Nanobody mutations against a bacterial transposase

The target was a transposase from Pseudomonadota, possibly just one domain of it. The site comprised a beta sheet, the adjoining loops and part of a helix.

Target sequence: MARPLRFEFAGALYHVTSRGDGREDIFCAVGDRRVFIDVLAGVWGRFNWIIHAYCLMTNHYHLLVEIPDGNLSKGMRELNGVYTQRFNRVYQRVGHVFQGR

Starting nanobody: DVQLVESGGGLVQAGGSLGLSCAASGTISSFVSMGWYRQAPGKQREMVATSVLISGIRYADSAKGRFTISRDNAKNTVYLQMNSLKPEDTAVYYCNYIYLKGPYEAKRYWGQGTQVTVSS

Backbone model:
Amino acid sequence: MARPLRFEFAGALYHVTSRGDGREDIFCAVGDRRVFIDVLAGVWGRFNWIIHAYCLMTNHYHLLVEIPDGNLSKGMRELNGVYTQRFNRVYQRVGHVFQGR
Amino acid sequence: DVQLVESGGGLVQAGGSLGLSCAASGTISSFVSMGWYRQAPGKQREMVATSVLISGIRYADSAKGRFTISRDNAKNTVYLQMNSLKPEDTAVYYCNYIYLKGPYEAKRYWGQGTQVTVSS
């Protein structure tokens, strides 16, 4: 679940973290981070997000994101959902990749 | 630390143009985001334009086609060229810079604001 930074107050700026289910890796191969960035770019365009920065770790990611249209939860569901579908297709898996909100 | 100083505000007639600039003082030199926000009396502060190294340039719908953001990274300066100004553009304009101190830490800096008044 994304939380607003307490010291950050101007605009809807969030530090967002999502972690792999059971602390499993969410980026396993060289290309997985690129797939994630491609999905993120689609979400950014569709939901009018401003992505100020990101950090892609092995089993979680961080976003610094501004949400002018107040649609953080909806966009996050799409981001994690679409990446999960692609991850599961690549690794022939079913079920959740990310921990619940 | 960092201080942001806006300049270029003032009074202008509708249809006119105004250029804003914002410079960062201090030793920090690698800002990932530089942008312009505005706040009219009784309104919430809203994004006008942002220039983000990772995701590029964004404009509010009210600014598209009339405003142009640019940045000079060597001078840590961001500019907003405002053309075809309307009374609705009257507001205090703030610059905003974001610095990443590390992979998990960001700092957001605000200027003190510069008044733009567009008379009919």

Numbering runs sequentially along each chain. Every structure and outcome came from a prediction model, and none was confirmed by experiment. Each step mutated the template, meaning the best nanobody so far.

1. The first step combined p.Thr50Phe, p.Ile98Tyr, p.Pro103Ile and p.Ala106Val. Ile98 had rested on target Leu13 and His52, Ala106 on target Leu64; Thr50 grazed target Ile50, and Pro103 had no lasting partner. Bearing these substitutions, the binder was predicted to bind less strongly. No reliable pose emerged, and crowding by the larger side chains was only a possible explanation.

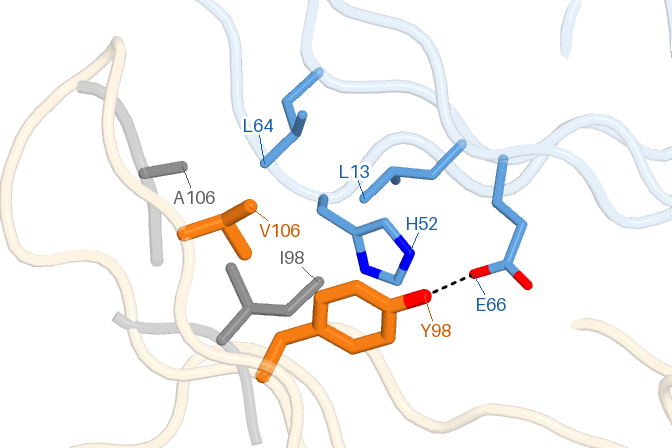
p.Ile98Tyr and p.Ala106Val near target Leu13, His52 and Leu64, with old side chains gray, new ones orange and target residues blue. Throughout, dashed lines are the polar contacts of just the one model drawn; the text follows the consensus of the predictions, so the two can differ.

2. Next came p.Ser33Thr, p.Ser55Thr, p.Leu100Glu and p.Arg108Lys. Ser33 had hydrogen-bonded to target His52 and Ser55 to the target's Ile51 backbone; Leu100 touched target Ala53, and Arg108 formed a salt bridge with target Glu66. When we introduced them, we saw much looser predicted binding. The pose was uncertain, and no mutation could be singled out.

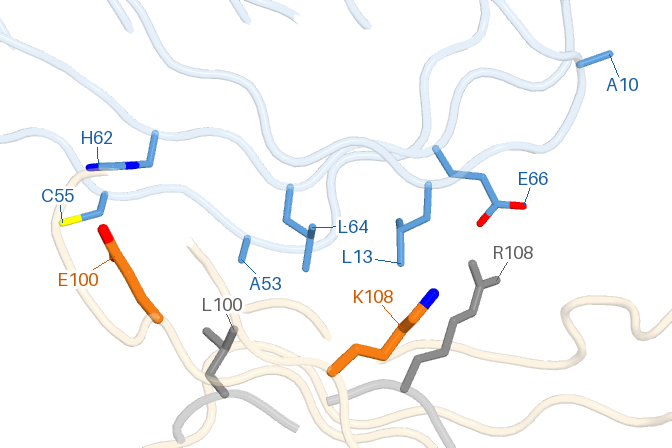
p.Arg108Lys and p.Leu100Glu near target Leu13, Ala53 and Glu66.

3. The mutation p.Arg58Met replaced a CDR2 arginine hydrogen-bonded to target Asn48 and the Trp49 backbone. Engineered into the template, it loosened predicted binding. The model found no dependable pose, perhaps because methionine keeps much of arginine's length but cannot donate those bonds.

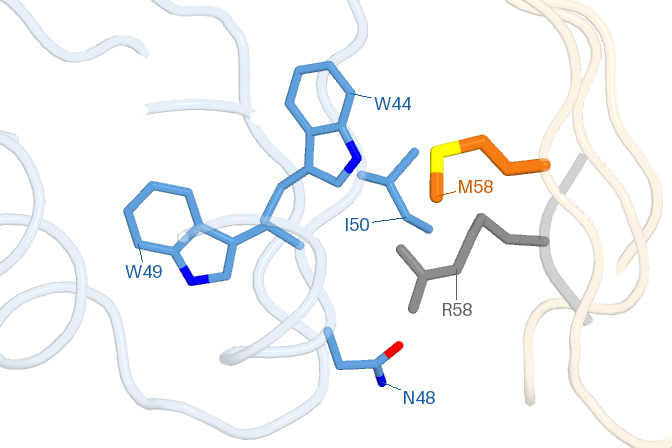
p.Arg58Met beside target Asn48, Trp49 and Ile50.

4. In CDR2, p.Val52Ala shortened a side chain lying against target His52. Bearing it, the binder was predicted to bind far more strongly and became the template. Alanine only brushed the target, but binder Met47, Thr50 and Ile54 gained packing on target Pro68, Ile50 and Trp44, respectively. Binder Arg58 lost its bond to target Asn48, and binder Ala106 left target Leu64. Removing bulk probably let the neighbours settle closer.

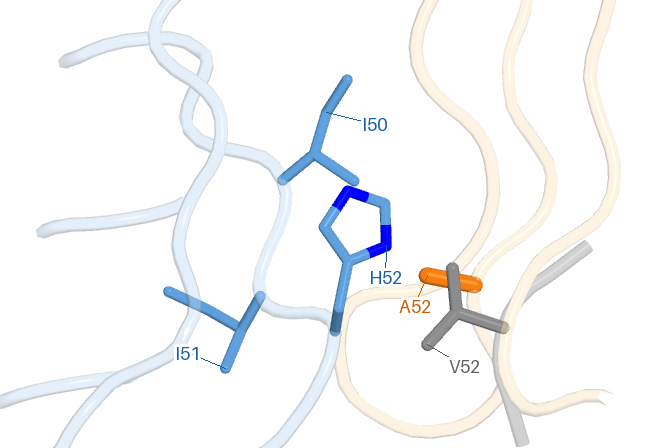
p.Val52Ala facing target Ile50, Ile51 and His52.

5. In CDR1, p.Val32Leu lengthened a residue that grazed target His52. On introducing it, we saw looser predicted binding. Leucine only skimmed target His52 and Ala53, while binder Leu100 lost its hold on Ala53, suggesting that the two leucines competed for space.

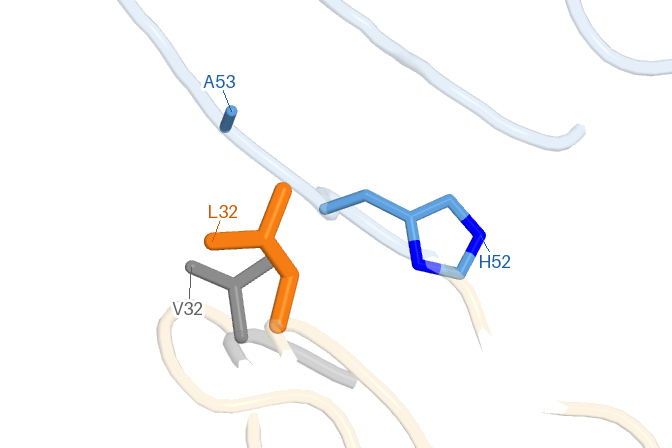
p.Val32Leu near target His52 and Ala53.

6. This step joined p.Ile54Thr, p.Arg58Ile, p.Leu100Asp and p.Arg108His. Ile54 had nestled among target Trp44, Ile51, Ala53 and Tyr54, and Leu100 touched target Ala53. Arg58 bonded to the target backbone, and Arg108 paired with target Glu66. Engineered into the template, the set greatly loosened predicted binding. No trustworthy pose remained, plausibly because hydrophobic packing and polar bonds were sacrificed together.

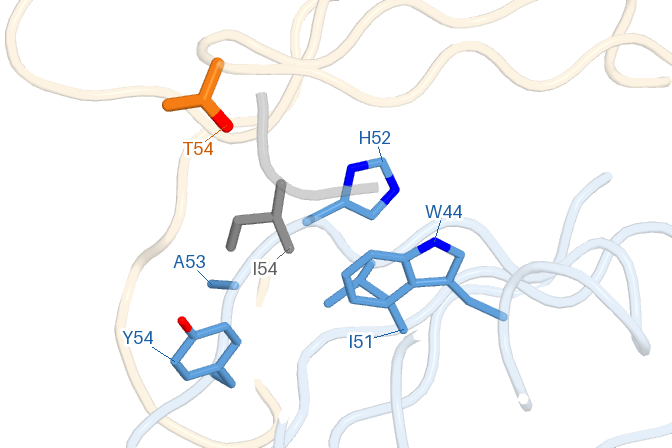
p.Ile54Thr overlaid on the template's pose, near target Trp44, Ile51 and Tyr54.

7. With p.Ser33Arg, a long, charged residue replaced the CDR1 serine hydrogen-bonded to target His52. The binder bearing it was predicted to bind less strongly. Arginine lay against His52 and reached target Glu66, but the hydrogen bond vanished and binder Arg58 left target Ile50. A new salt bridge to a glutamate already paired with binder Arg108 apparently did not compensate.

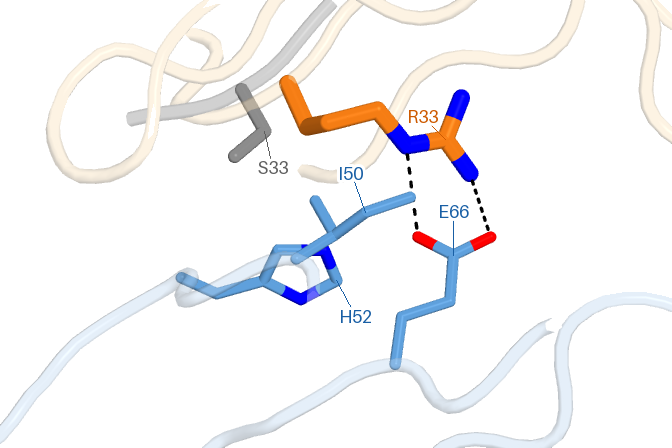
p.Ser33Arg with target Ile50, His52 and Glu66.

8. CDR3 received p.Ile98Val, p.Leu100Arg, p.Tyr104Met and p.Lys107Glu. Ile98, Leu100 and Tyr104 had touched target His52, Ala53 and His62, respectively; Lys107 had no stable contact. Introducing them gave tighter predicted binding and a new template. Val98 kept its contact, Arg100 added a bond to the target's Tyr54 backbone, and Met104 spread across target His15, Cys55, His62 and Leu64. Flexible methionine may have fitted this patch better than a rigid ring, although it was never tested alone.

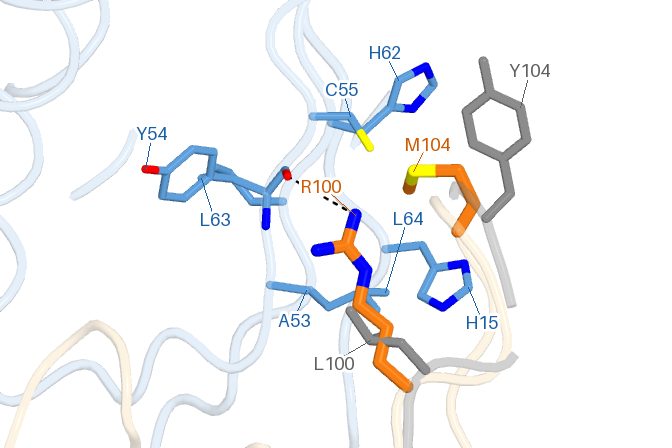
p.Tyr104Met and p.Leu100Arg against target His15, Tyr54, Cys55, His62 and Leu64.

9. The mutation p.Ile54Pro altered the CDR2 residue lodged among target Trp44, Ile51, Ala53 and Tyr54. Engineered into the template, it sharply loosened predicted binding. The pose became unreliable. Proline has less hydrophobic reach and constrains the backbone, and either could have mattered.

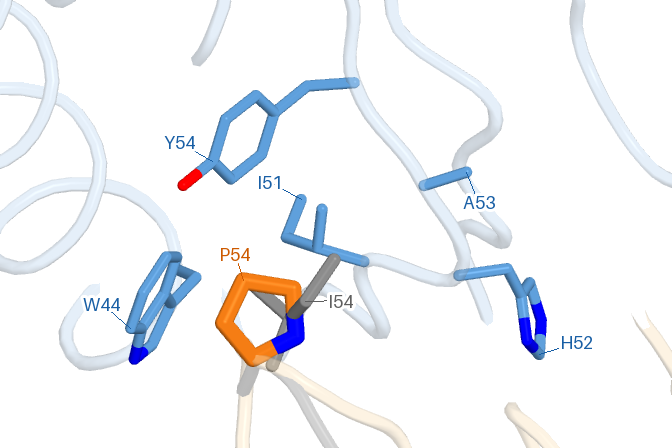
p.Ile54Pro overlaid on the template's pose, near target Trp44, Ala53 and Tyr54.

10. The mutation p.Val32Leu returned in the current template, where valine still grazed target His52. Bearing it, the binder was predicted to bind with roughly unchanged strength, and the template stayed. Leucine now packed on His52, and binder Met104 reached target Ala53, but binder Arg100 lost its contacts. Gains and losses seemingly cancelled; the contrast with step 5 suggested that leucine's effect depended on its neighbours.

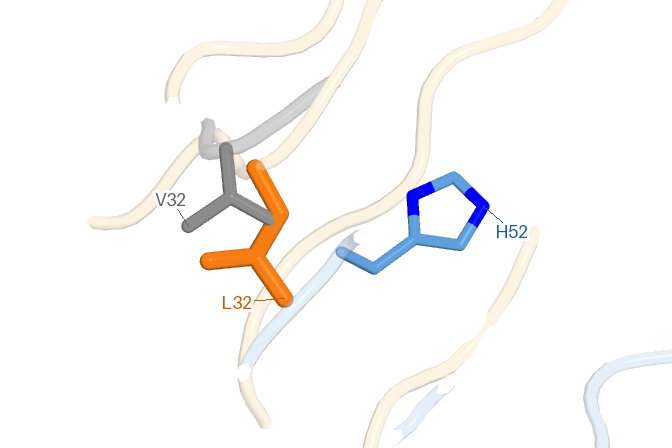
p.Val32Leu beside target His52.

11. Here p.Ser29Gly, p.Ser33Ala and p.Arg58Asn came together. Ser29 had no regular partner, Ser33 bonded to target His52, and Arg58 lay along target Trp44, Asn48 and Ile50. When we introduced them, predicted binding was much looser. The binder docked differently, with Asn58 bonded to target Arg46, perhaps because the original pose had lost anchors in both CDR1 and CDR2.

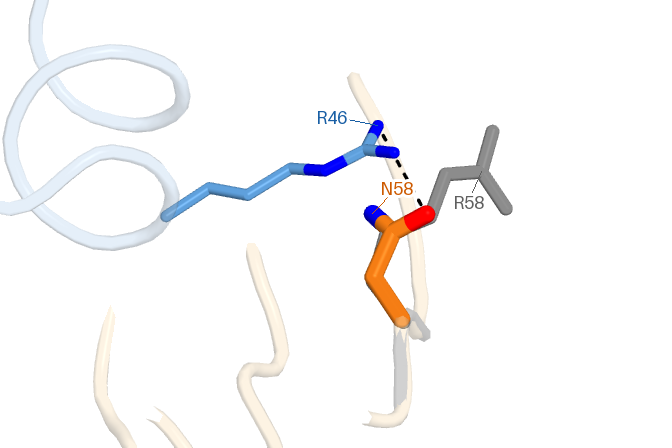
p.Arg58Asn near target Arg46, with the binders superimposed.

12. This step paired p.Val32Leu with p.Ile54Gly and p.Ser55Tyr. Val32 had skimmed target His52, while Ile54 and Ser55 packed on target Trp44 and Ile51. Engineered into the template, the mutations greatly loosened predicted binding. In a different pose, Tyr55 lay against target residues including Val43, Arg46 and Glu78. Since Leu32 alone had been neutral, suspicion fell on the lost isoleucine side chain and the bulky tyrosine.

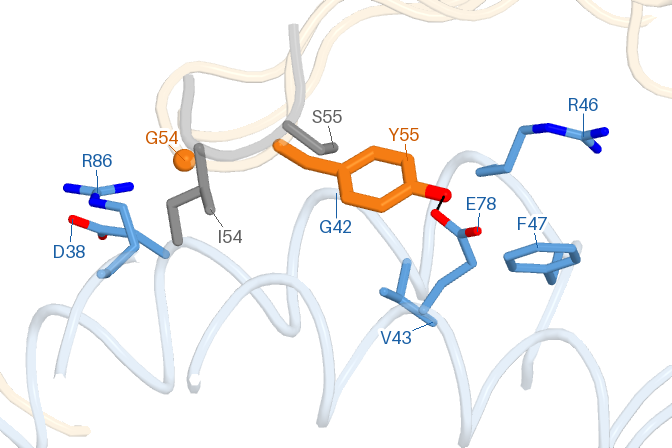
p.Ser55Tyr and p.Ile54Gly near target Arg46, Glu78 and Arg86, with the binders superimposed.

13. The mutation p.Arg58Glu reversed the charge of the residue lying along target Trp44, Asn48 and Ile50. Bearing it, the binder was predicted to bind far less strongly. The pose changed, bringing Glu58 against target Arg46. Together with step 3, this suggested that the site favored arginine's combination of length and hydrogen-bond donors.

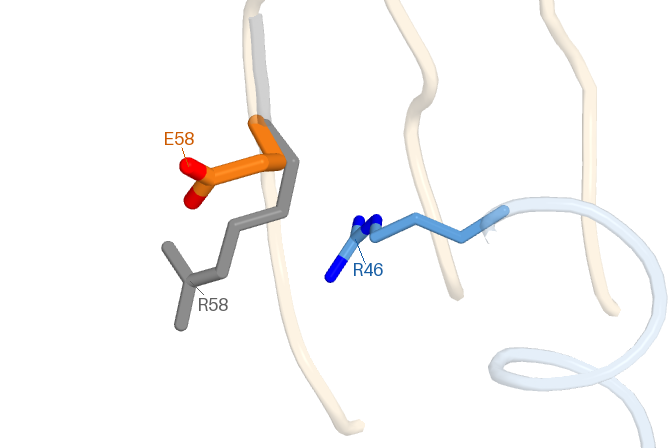
p.Arg58Glu near target Arg46, with the binders superimposed.

14. Next were p.Thr50Pro, p.Ile54Asn, p.Ser55Thr and p.Pro103Arg. Thr50 had touched target Ile50, Ile54 and Ser55 sat against target Trp44 and Ile51, and Pro103 brushed target Cys55. Introducing them gave much looser predicted binding. The binder relocated, with Arg103 paired to target Asp38 and residues 54 and 55 largely disengaged. A polar Asn54 probably suited the original hydrophobic patch poorly, though its effect was not isolated.

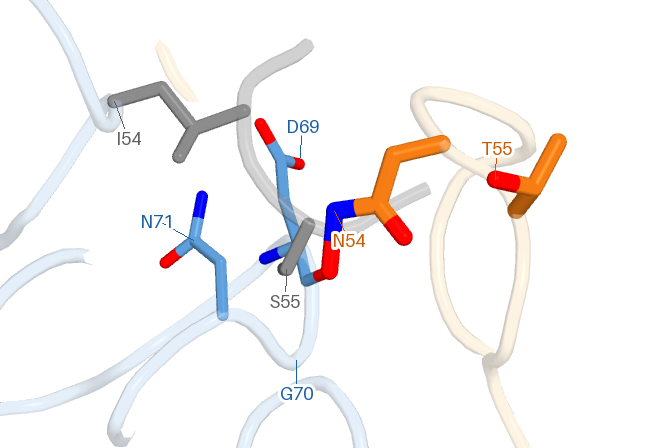
p.Ile54Asn and p.Ser55Thr near target Asp69, Gly70 and Asn71, with the binders superimposed.

15. Now p.Val32Leu was accompanied by p.Leu53Val and p.Ile57Glu. Val32 had grazed target His52, and neither CDR2 residue had a persistent contact. Engineered into the template, the set tightened predicted binding and was carried forward. The changes of step 10 recurred, and binder Arg58 gained packing on target Trp49. Val53 and Glu57 stayed off the target, so contacts explained little; one or both may have helped shape the loop.

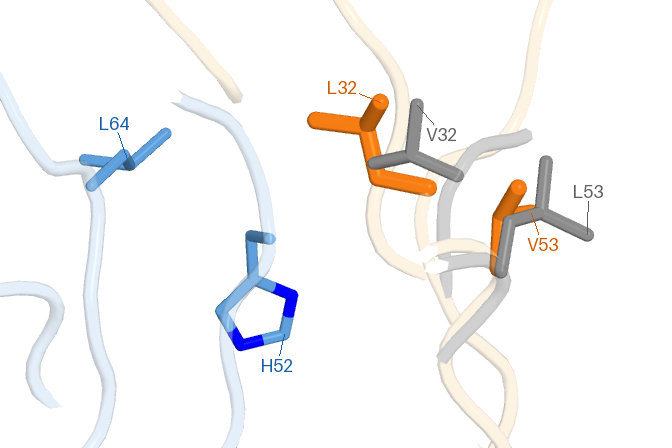
p.Val32Leu and p.Leu53Val with target His52 and Leu64.

16. CDR2 received p.Thr50Leu, p.Ile54Trp and p.Ser55Phe. Thr50 had rested on target Ile50, Ile54 and Ser55 on target Trp44 and Ile51, and Ser55 also bonded to the Ile51 backbone. Bearing these substitutions, the binder was predicted to bind far less strongly. The pose shifted: Phe55 touched target Ile51 and Tyr54 without serine's bond, and binder Leu32 left target His52. The added bulk probably did not fit.

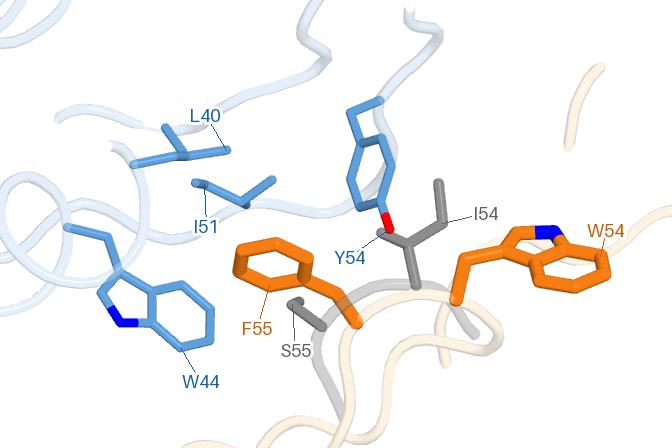
p.Ser55Phe and p.Ile54Trp near target Trp44, Ile51 and Tyr54.

17. In CDR3, p.Tyr99Glu replaced a residue with no lasting target contact. On introducing it, we saw essentially steady predicted binding, and the template stayed. Glutamate also found no partner, which presumably made its charge tolerable.

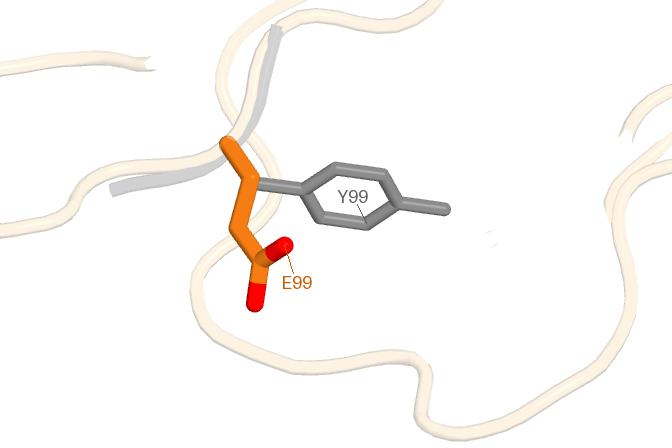
p.Tyr99Glu, with no target residue close enough to draw.

18. In CDR1, p.Ile28Ser changed a residue that made no consistent contact with the target. Engineered into the template, it roughly preserved predicted binding and was not kept. Serine likewise stayed clear, so there was probably little to gain or lose.

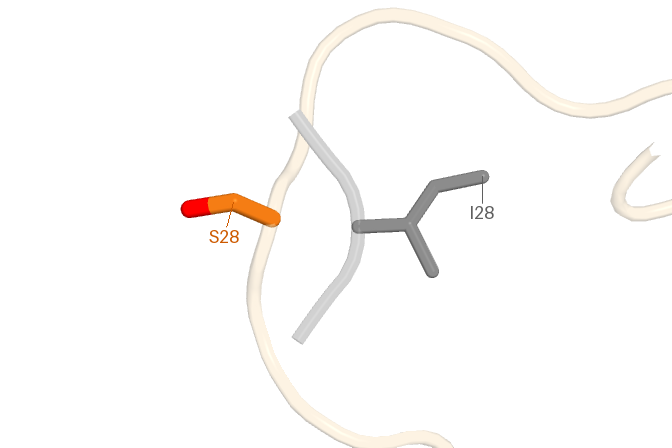
p.Ile28Ser, with no target residue near enough to show.

The best design came from step 15 and carried p.Val32Leu, p.Val52Ala, p.Leu53Val, p.Ile57Glu, p.Ile98Val, p.Leu100Arg, p.Tyr104Met and p.Lys107Glu. It was predicted to bind far more strongly than the starting nanobody, with a confidently modelled interface.

Final sequence: DVQLVESGGGLVQAGGSLGLSCAASGTISSFLSMGWYRQAPGKQREMVATSAVISGERYADSAKGRFTISRDNAKNTVYLQMNSLKPEDTAVYYCNYVYRKGPMEAERYWGQGTQVTVSS

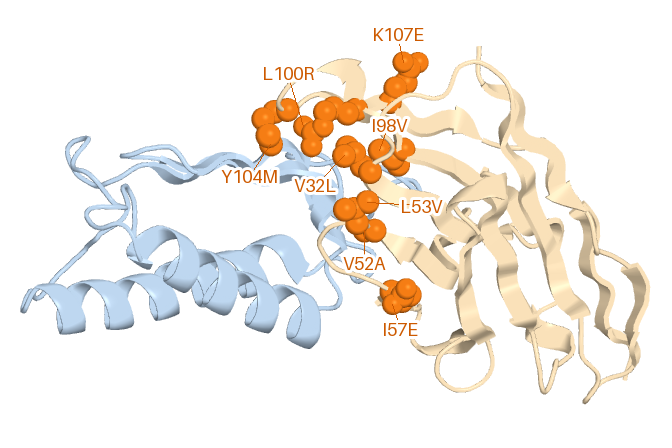
The final complex, with the target pale blue, the binder pale orange and side chains differing from the start as orange spheres.

The predictions favored a closely fitting CDR2: small alanine at 52, hydrophobic isoleucine at 54 against target Trp44 and Tyr54, compact serine at 55 bonding to the target's Ile51 backbone, and arginine at 58 along target Asn48 to Ile50. Target His52 was met by the binder's hydrogen-bonding Ser33 and aliphatic Leu32 and Val98, while target Glu66 engaged binder Tyr37 and Arg108. Flexible binder Met104 covered the patch around target Cys55, His62 and Leu64, though it arrived as part of a group.

The predictions argued against proline at binder position 54, arginine at 33, and methionine or glutamate at 58. Bulky rings at 54 and 55, and polar residues or glycine at 54, also fared poorly, but were tried only in combinations.